Designing a minibinder against an S24 family peptidase

The target is an S24 family peptidase from Mannheimia haemolytica.

Target sequence: MQQELGFAQTAVKEEPRTLVAAQTADEMERVPFYNVQASAGFGAFNSEVYAPDDYIGLSKRWLDVRGFYLSYLAFITASGDSMYPTISDGDMLLVNRATTQPKDGKIYVFRQGEQLWVKRVQGIMGGIRLISDNKELYSPIDVIFDETLDFEVIGQVVYIGHEMI

Starting binder sequence: MPVERMSYAREFLELAEALRRARSDGEFDELLARFRRLARRFIERVKRYGWAGVDPEDVSAYLRANREVRRLAEERARRRRQ

Predicted structure:
């Protein structure tokens, strides 16, 4: 019965089993997926109001090797073309909410007001520059720190799932 | 003199928590003023030295705490007018 929530198994380790041990070592984690467009949604993974729309299975070993913890992970759907060609409209983005320290050249999900955005970061004097990879169509936006700033780093985009249908 | 000690991240988080727990409007206003003075010092440091002169953890804490404190201040102001 445990299988429906987290994954097949499995059972626990209960017989003198080689097979059970192997299944435990190959456990799958269910990463919540929120069908919340990055440019349109707010609070999806910071809100107790939204339940996940689905789950995406990822190997526990795959997560462990990367230092990812399930409780910090979520998939969301990218919207728009501002990060093209790096991220296409409709791509699934794996967001790690444990990594909110902005680092130059990395891609993050931000919340500004009620909107979520996905941009590349560059530190500047007095603030953060948000860079759209589609530079031909989008100029950088500078977020200047001040006492009234309504801006939050939600987490780092650590994986992009692009469907090649 | 950039003397040891000061962790902006710790101070931001402590003041934000204190603001969440403030029991009176007077206590809230005093704590808010303290938070804003800390934020101004941090912002001036980023303006003067850029990101080379600050700890990335402090930037993350500033952004998170500032958002929460702004929310709390708006919420309390709204209640005072009703």

All structures and effects on binding described here come from computation rather than experiment.

The first design makes the changes Leu63Met/Arg64Thr in the binder's third helix. The starting binder has no reliably modelled position on the target, so neither old residue has known contacts. Predicted binding is reduced. The variant is not reliably placed either, leaving the cause unclear, and the starting sequence remains the baseline.

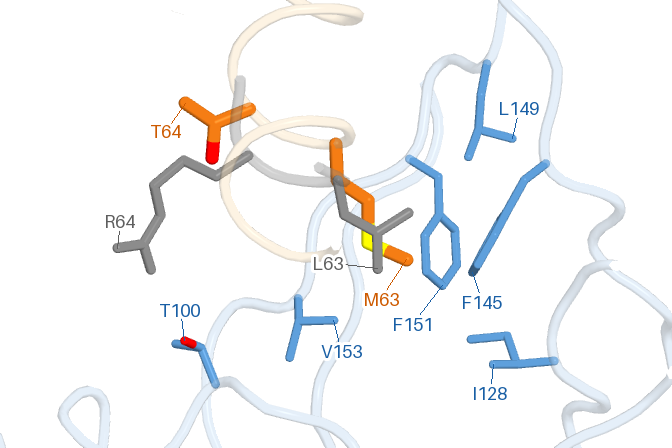
Leu63Met/Arg64Thr near target Thr100, Phe145 and Phe151, with old side chains gray, new ones orange and target residues blue. These views use one predicted model apiece and draw its polar contacts as dashes; some don't hold up in repeat predictions, and the text doesn't count them.

Trp51Pro/Pro56Tyr/Tyr62Phe alters one loop residue and two in the third helix, again with no established contacts. Predicted affinity rises, and this becomes the baseline. The binder now adopts a defined position. Its Pro51 rests against target Gly123, Ile124 and Met125, and its Phe62 against target Phe145. Binder Tyr56 lies along target Gln101, Pro102 and Lys103 and hydrogen-bonds to the Asp104 backbone. These rings plausibly bury complementary surface, though no single change can take the credit.

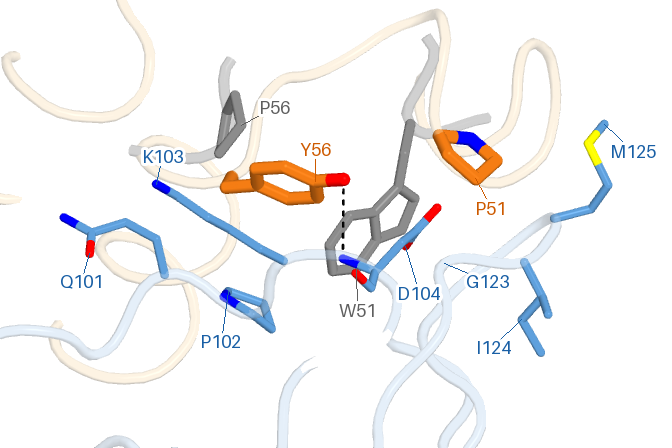
Trp51Pro and Pro56Tyr with target Gln101 to Asp104 and Gly123 to Met125.

Tyr56Asp/Phe62Trp replaces the rings that meet the target's Gln101 loop and Phe145. This design is predicted to bind far more weakly, and the complex becomes uncertain. Aspartate offers little packing surface and would bring negative charge near target Asp104, while tryptophan may be too bulky. Either could be responsible.

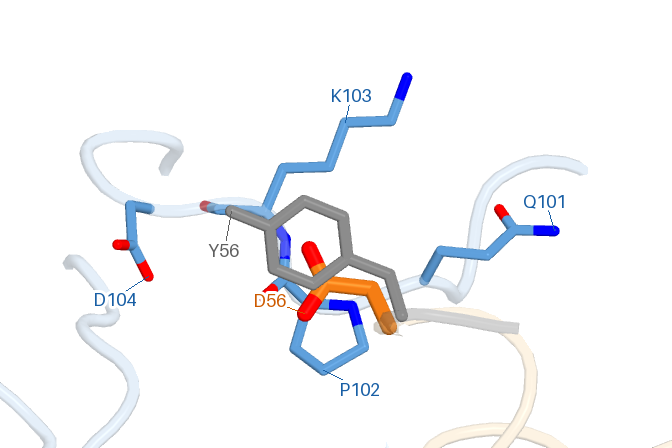
Tyr56Asp overlaid on the baseline complex, beside target Gln101 to Asp104.

Leu63Phe enlarges a third-helix residue that touches target Phe145 and Phe151. Predicted affinity falls sharply, with no dependable binding arrangement. Phenylalanine suits such nonpolar neighbors chemically, so the trouble may be fitting a rigid ring into this particular baseline.

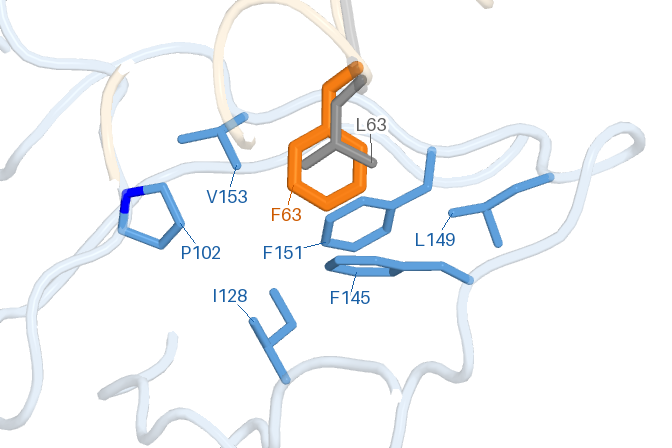
Leu63Phe among target Ile128, Phe145, Leu149, Phe151 and Val153.

The next design is Ile43Gln/Tyr49Glu/Tyr56Arg. In the binder's second helix, Ile43 contacts target Phe145 and Asp146, and Tyr49 grazes Met125; Tyr56 lines the target's Gln101 loop. The combination is expected to hurt greatly, and the binder loses its defined position. Glutamine may be too polar beside Phe145, and arginine could repel target Lys103.

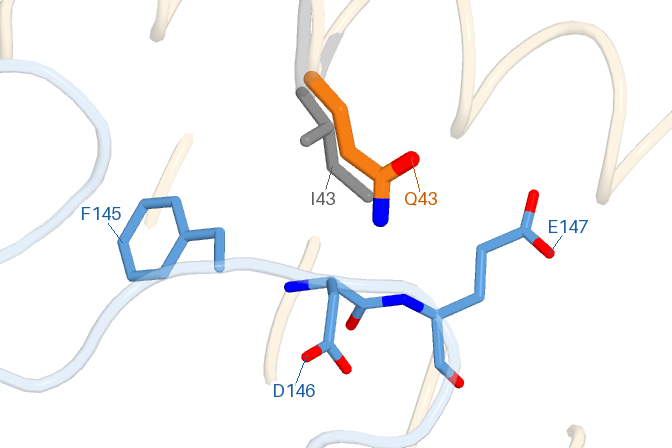
Ile43Gln overlaid on the baseline complex, near target Phe145, Asp146 and Glu147.

Val46Ser changes a second-helix residue that touches target Gly126 and Phe145 and shares a backbone-to-backbone hydrogen bond with Gly126. Predicted binding is greatly improved, giving a new baseline. Serine keeps that bond and the Phe145 contact while adding a hydrogen bond to the Gly126 backbone. Glycine leaves its backbone accessible, which probably suits a small hydroxyl-bearing partner. Elsewhere, binder Arg70 gains a hydrogen bond to the backbone of target Leu149, and binder Arg67 stops packing against target Arg111, suggesting that the binder settles a little differently.

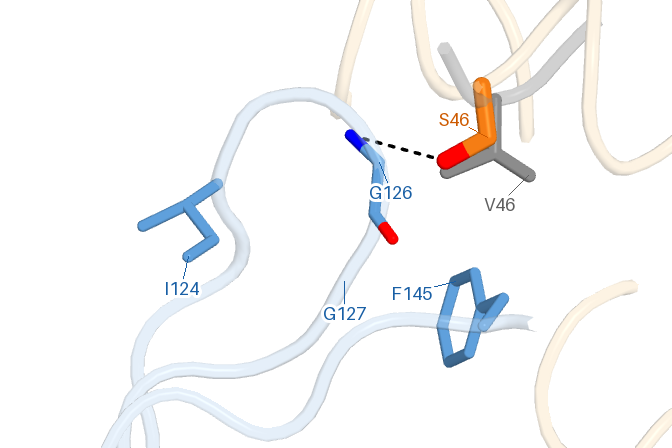
Val46Ser with target Ile124, Gly126, Gly127 and Phe145.

Phe62Tyr restores a hydroxyl to the binder ring that lies against target Phe145. Predicted affinity falls steeply. Tyrosine keeps the contact and hydrogen-bonds to the backbone of target Asp146, but binder Asn66 loses its bond to the backbone of target Glu147. The hydroxyl may disturb the fit of this loop: a new hydrogen bond is not necessarily a net gain.

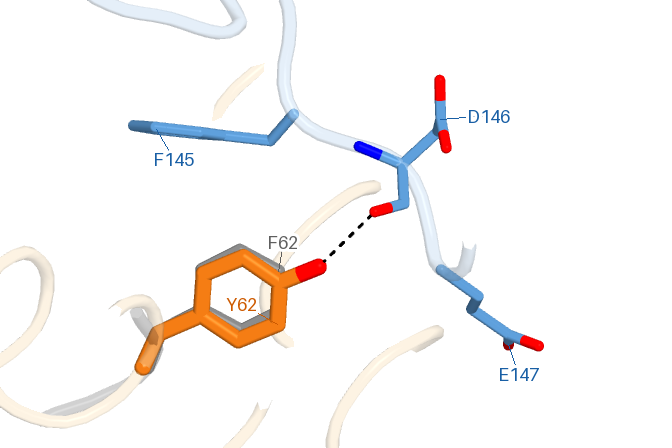
Phe62Tyr beside target Phe145, Asp146 and Glu147.

Lys47Ser/Arg67Met/Arg70His replaces three basic residues. Binder Lys47 brushes target Met125 and Gly126. In the third helix, Arg67 forms a salt bridge with target Glu152, despite sitting near the like-charged Arg111, and Arg70 touches target Thr148 and bonds to the Leu149 backbone. The variant is predicted to bind much more weakly and cannot be placed with confidence. Methionine cannot form the salt bridge, and histidine may lack arginine's reach.

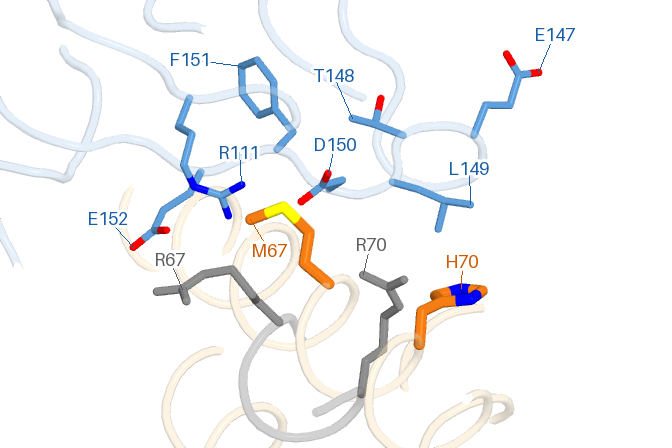
Arg67Met/Arg70His near target Arg111, Thr148, Leu149 and Glu152.

In Phe62Lys/Asn66Met, the outgoing binder residues are the ring against target Phe145 and the third-helix amide bonded to the Glu147 backbone. Predicted binding is strongly reduced, and no clear complex emerges. Lysine would put a charge against a nonpolar ring, while methionine cannot reproduce the amide's hydrogen bonding.

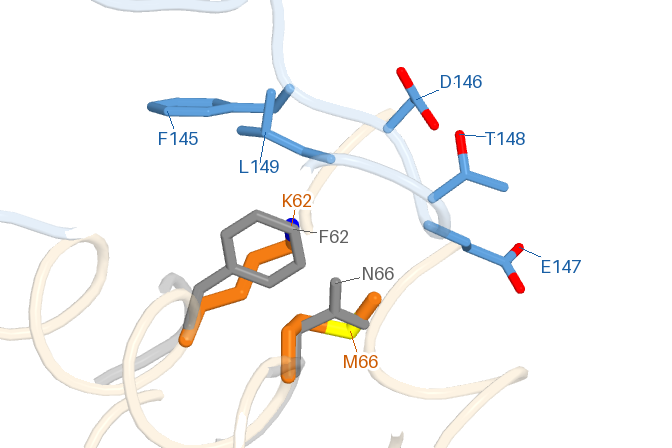
Phe62Lys/Asn66Met overlaid on the baseline complex, beside target Phe145 to Leu149.

Arg40Asn/Tyr49Val/Arg70Leu involves second-helix Arg40, salt-bridged to target Glu147, along with Tyr49 at the edge of target Met125 and Arg70 at the Leu149 backbone. These changes are expected to hurt badly, leaving the binder's placement unresolved. Losing both arginines' polar interactions with this acidic target loop is a plausible cause.

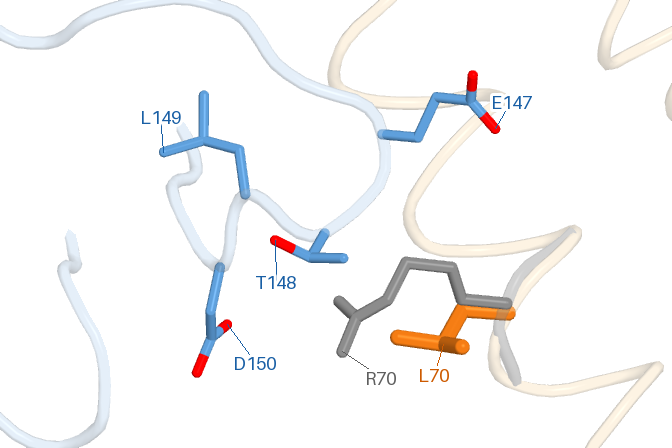
Arg70Leu overlaid on the baseline complex, near target Glu147 to Asp150.

Arg36Lys/Ser46Phe/Arg48Met falls within the second helix. Binder Arg36 and Arg48 only skim target Glu147 and Met125, respectively, whereas Ser46 bonds to Gly126. Predicted affinity falls a long way, and the arrangement is again uncertain. Phenylalanine lacks the hydroxyl and probably crowds the target backbone, although the other changes may contribute.

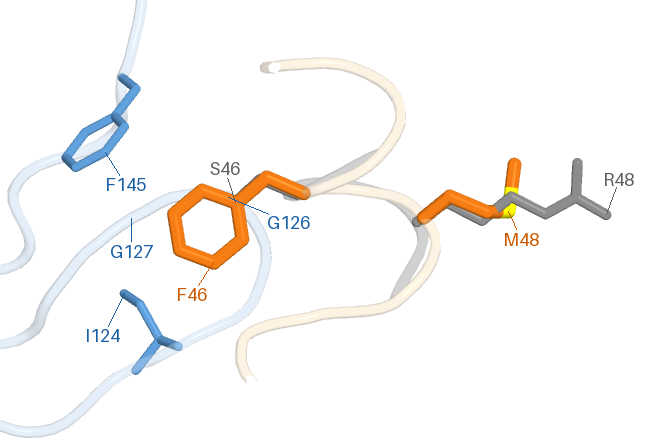
Ser46Phe and Arg48Met, shown with target Ile124, Gly126, Gly127 and Phe145.

Ile43Val/Arg67Tyr/Arg70Met shortens a binder side chain against target Phe145 and Asp146 and replaces the arginines that reach Glu152 and Leu149. Predicted binding is much reduced, without a trustworthy complex. Thinner packing and the loss of both positive charges beside an acidic surface could each matter.

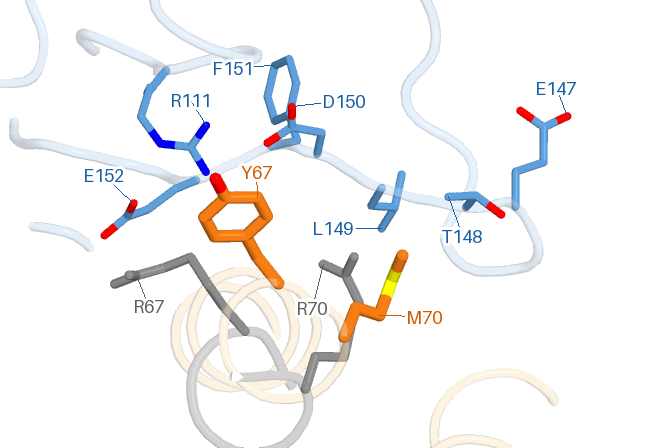
Arg67Tyr/Arg70Met near target Arg111, Thr148, Leu149 and Glu152.

Tyr56Val/Arg70Ala shrinks two binder residues, one lying along target Gln101 to Asp104 and the other contacting Thr148 and Leu149. The design is predicted to bind far more weakly and has no settled position. Both new side chains are short and nonpolar, so packing and hydrogen bonds are probably lost at both sites.

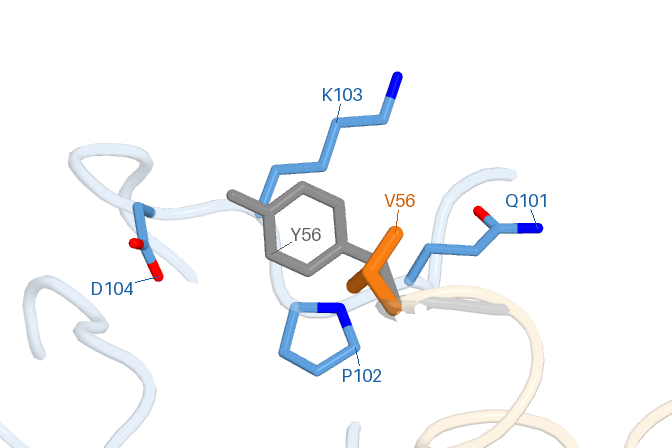
Tyr56Val overlaid on the baseline complex, beside target Gln101 to Asp104.

Ser60Gly/Leu63Phe alters the third helix, where Ser60 hydrogen-bonds to target Thr100 and touches Gln101, and Leu63 meets Phe145 and Phe151. This design is predicted to bind more tightly and becomes the baseline. Binder Phe63 keeps leucine's partners and also reaches target Ile128, Leu149 and Val153. Gly60 only grazes target Thr100 to Pro102, and binder Tyr56 loses contact with Pro102. Why was Leu63Phe unfavorable earlier? Removing the Ser60 side chain may let the helix shift to seat the ring, but Val46Ser has also entered since then, so either could supply the necessary context.

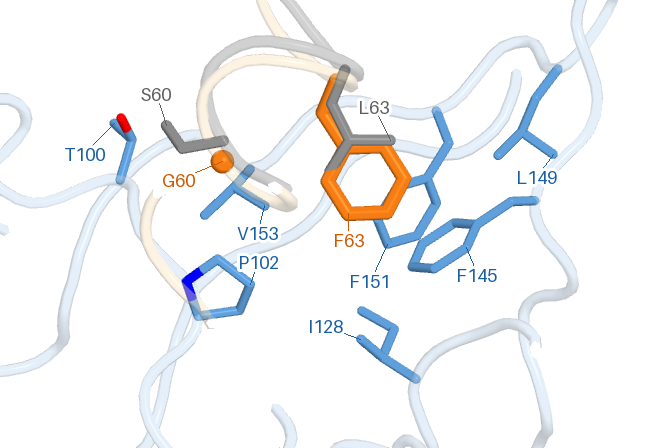
Ser60Gly/Leu63Phe with target Thr100, Pro102, Ile128, Phe145, Leu149, Phe151 and Val153.

Met6Lys/Arg41Ala/Asp58Ser changes binder residues in a loop, the second helix and the third helix, none in steady contact with the target. Predicted binding is improved, and the changes are kept. The new residues make no steady contacts either. Binder Glu57 now touches target Gln101, but the contacts do not clearly explain the gain.

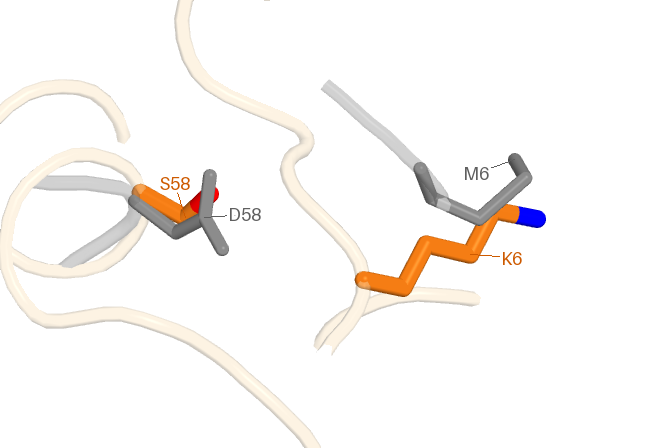
Met6Lys and Asp58Ser, with no target residue close enough to be drawn.

That design is the best overall. It carries Met6Lys/Arg41Ala/Val46Ser/Trp51Pro/Pro56Tyr/Asp58Ser/Ser60Gly/Tyr62Phe/Leu63Phe, has a confidently modelled interface, and is predicted to bind far more tightly than the start.

Final binder sequence: MPVERKSYAREFLELAEALRRARSDGEFDELLARFRRLARAFIERSKRYGPAGVDYESVGAFFRANREVRRLAEERARRRRQ

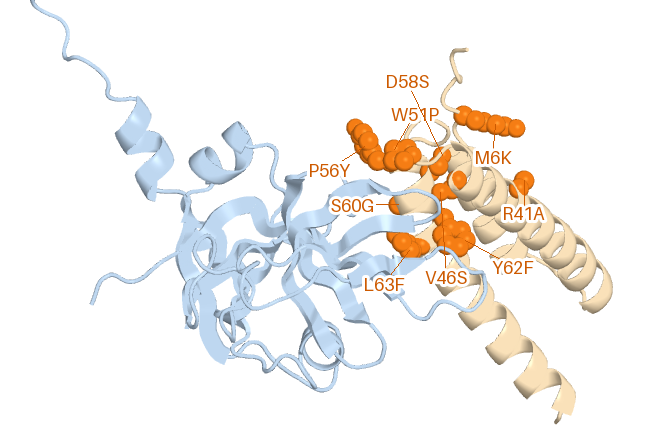
The final complex, with the target pale blue, the binder pale orange and side chains that differ from the start as orange spheres.

The predictions favor a nonpolar core around target Phe145, supplied by binder Phe42, Ile43, Val59, Phe62 and Phe63. The clearest preferences, each isolated by a single change, are serine over valine at binder position 46, facing the target's Gly126 backbone, and phenylalanine over tyrosine at 62. Phenylalanine at 63 fills a wider hydrophobic patch, but is favored only in the design background containing Ser46 and Gly60.

Around this core, the predictions favor binder Pro51 against target Gly123 and Ile124, and binder Tyr56 along target Gln101 and Lys103. The target's acidic stretch is met by long basic or hydrogen-bonding side chains: binder Arg40 and Asn66 at Glu147, Arg67 at Glu152, and Arg70 at the Leu149 backbone. The models argue against bulk at binder position 46, polar groups at 43 or 62, small or charged residues at 56, and removal of those arginines, though most of these warnings rest on combined changes.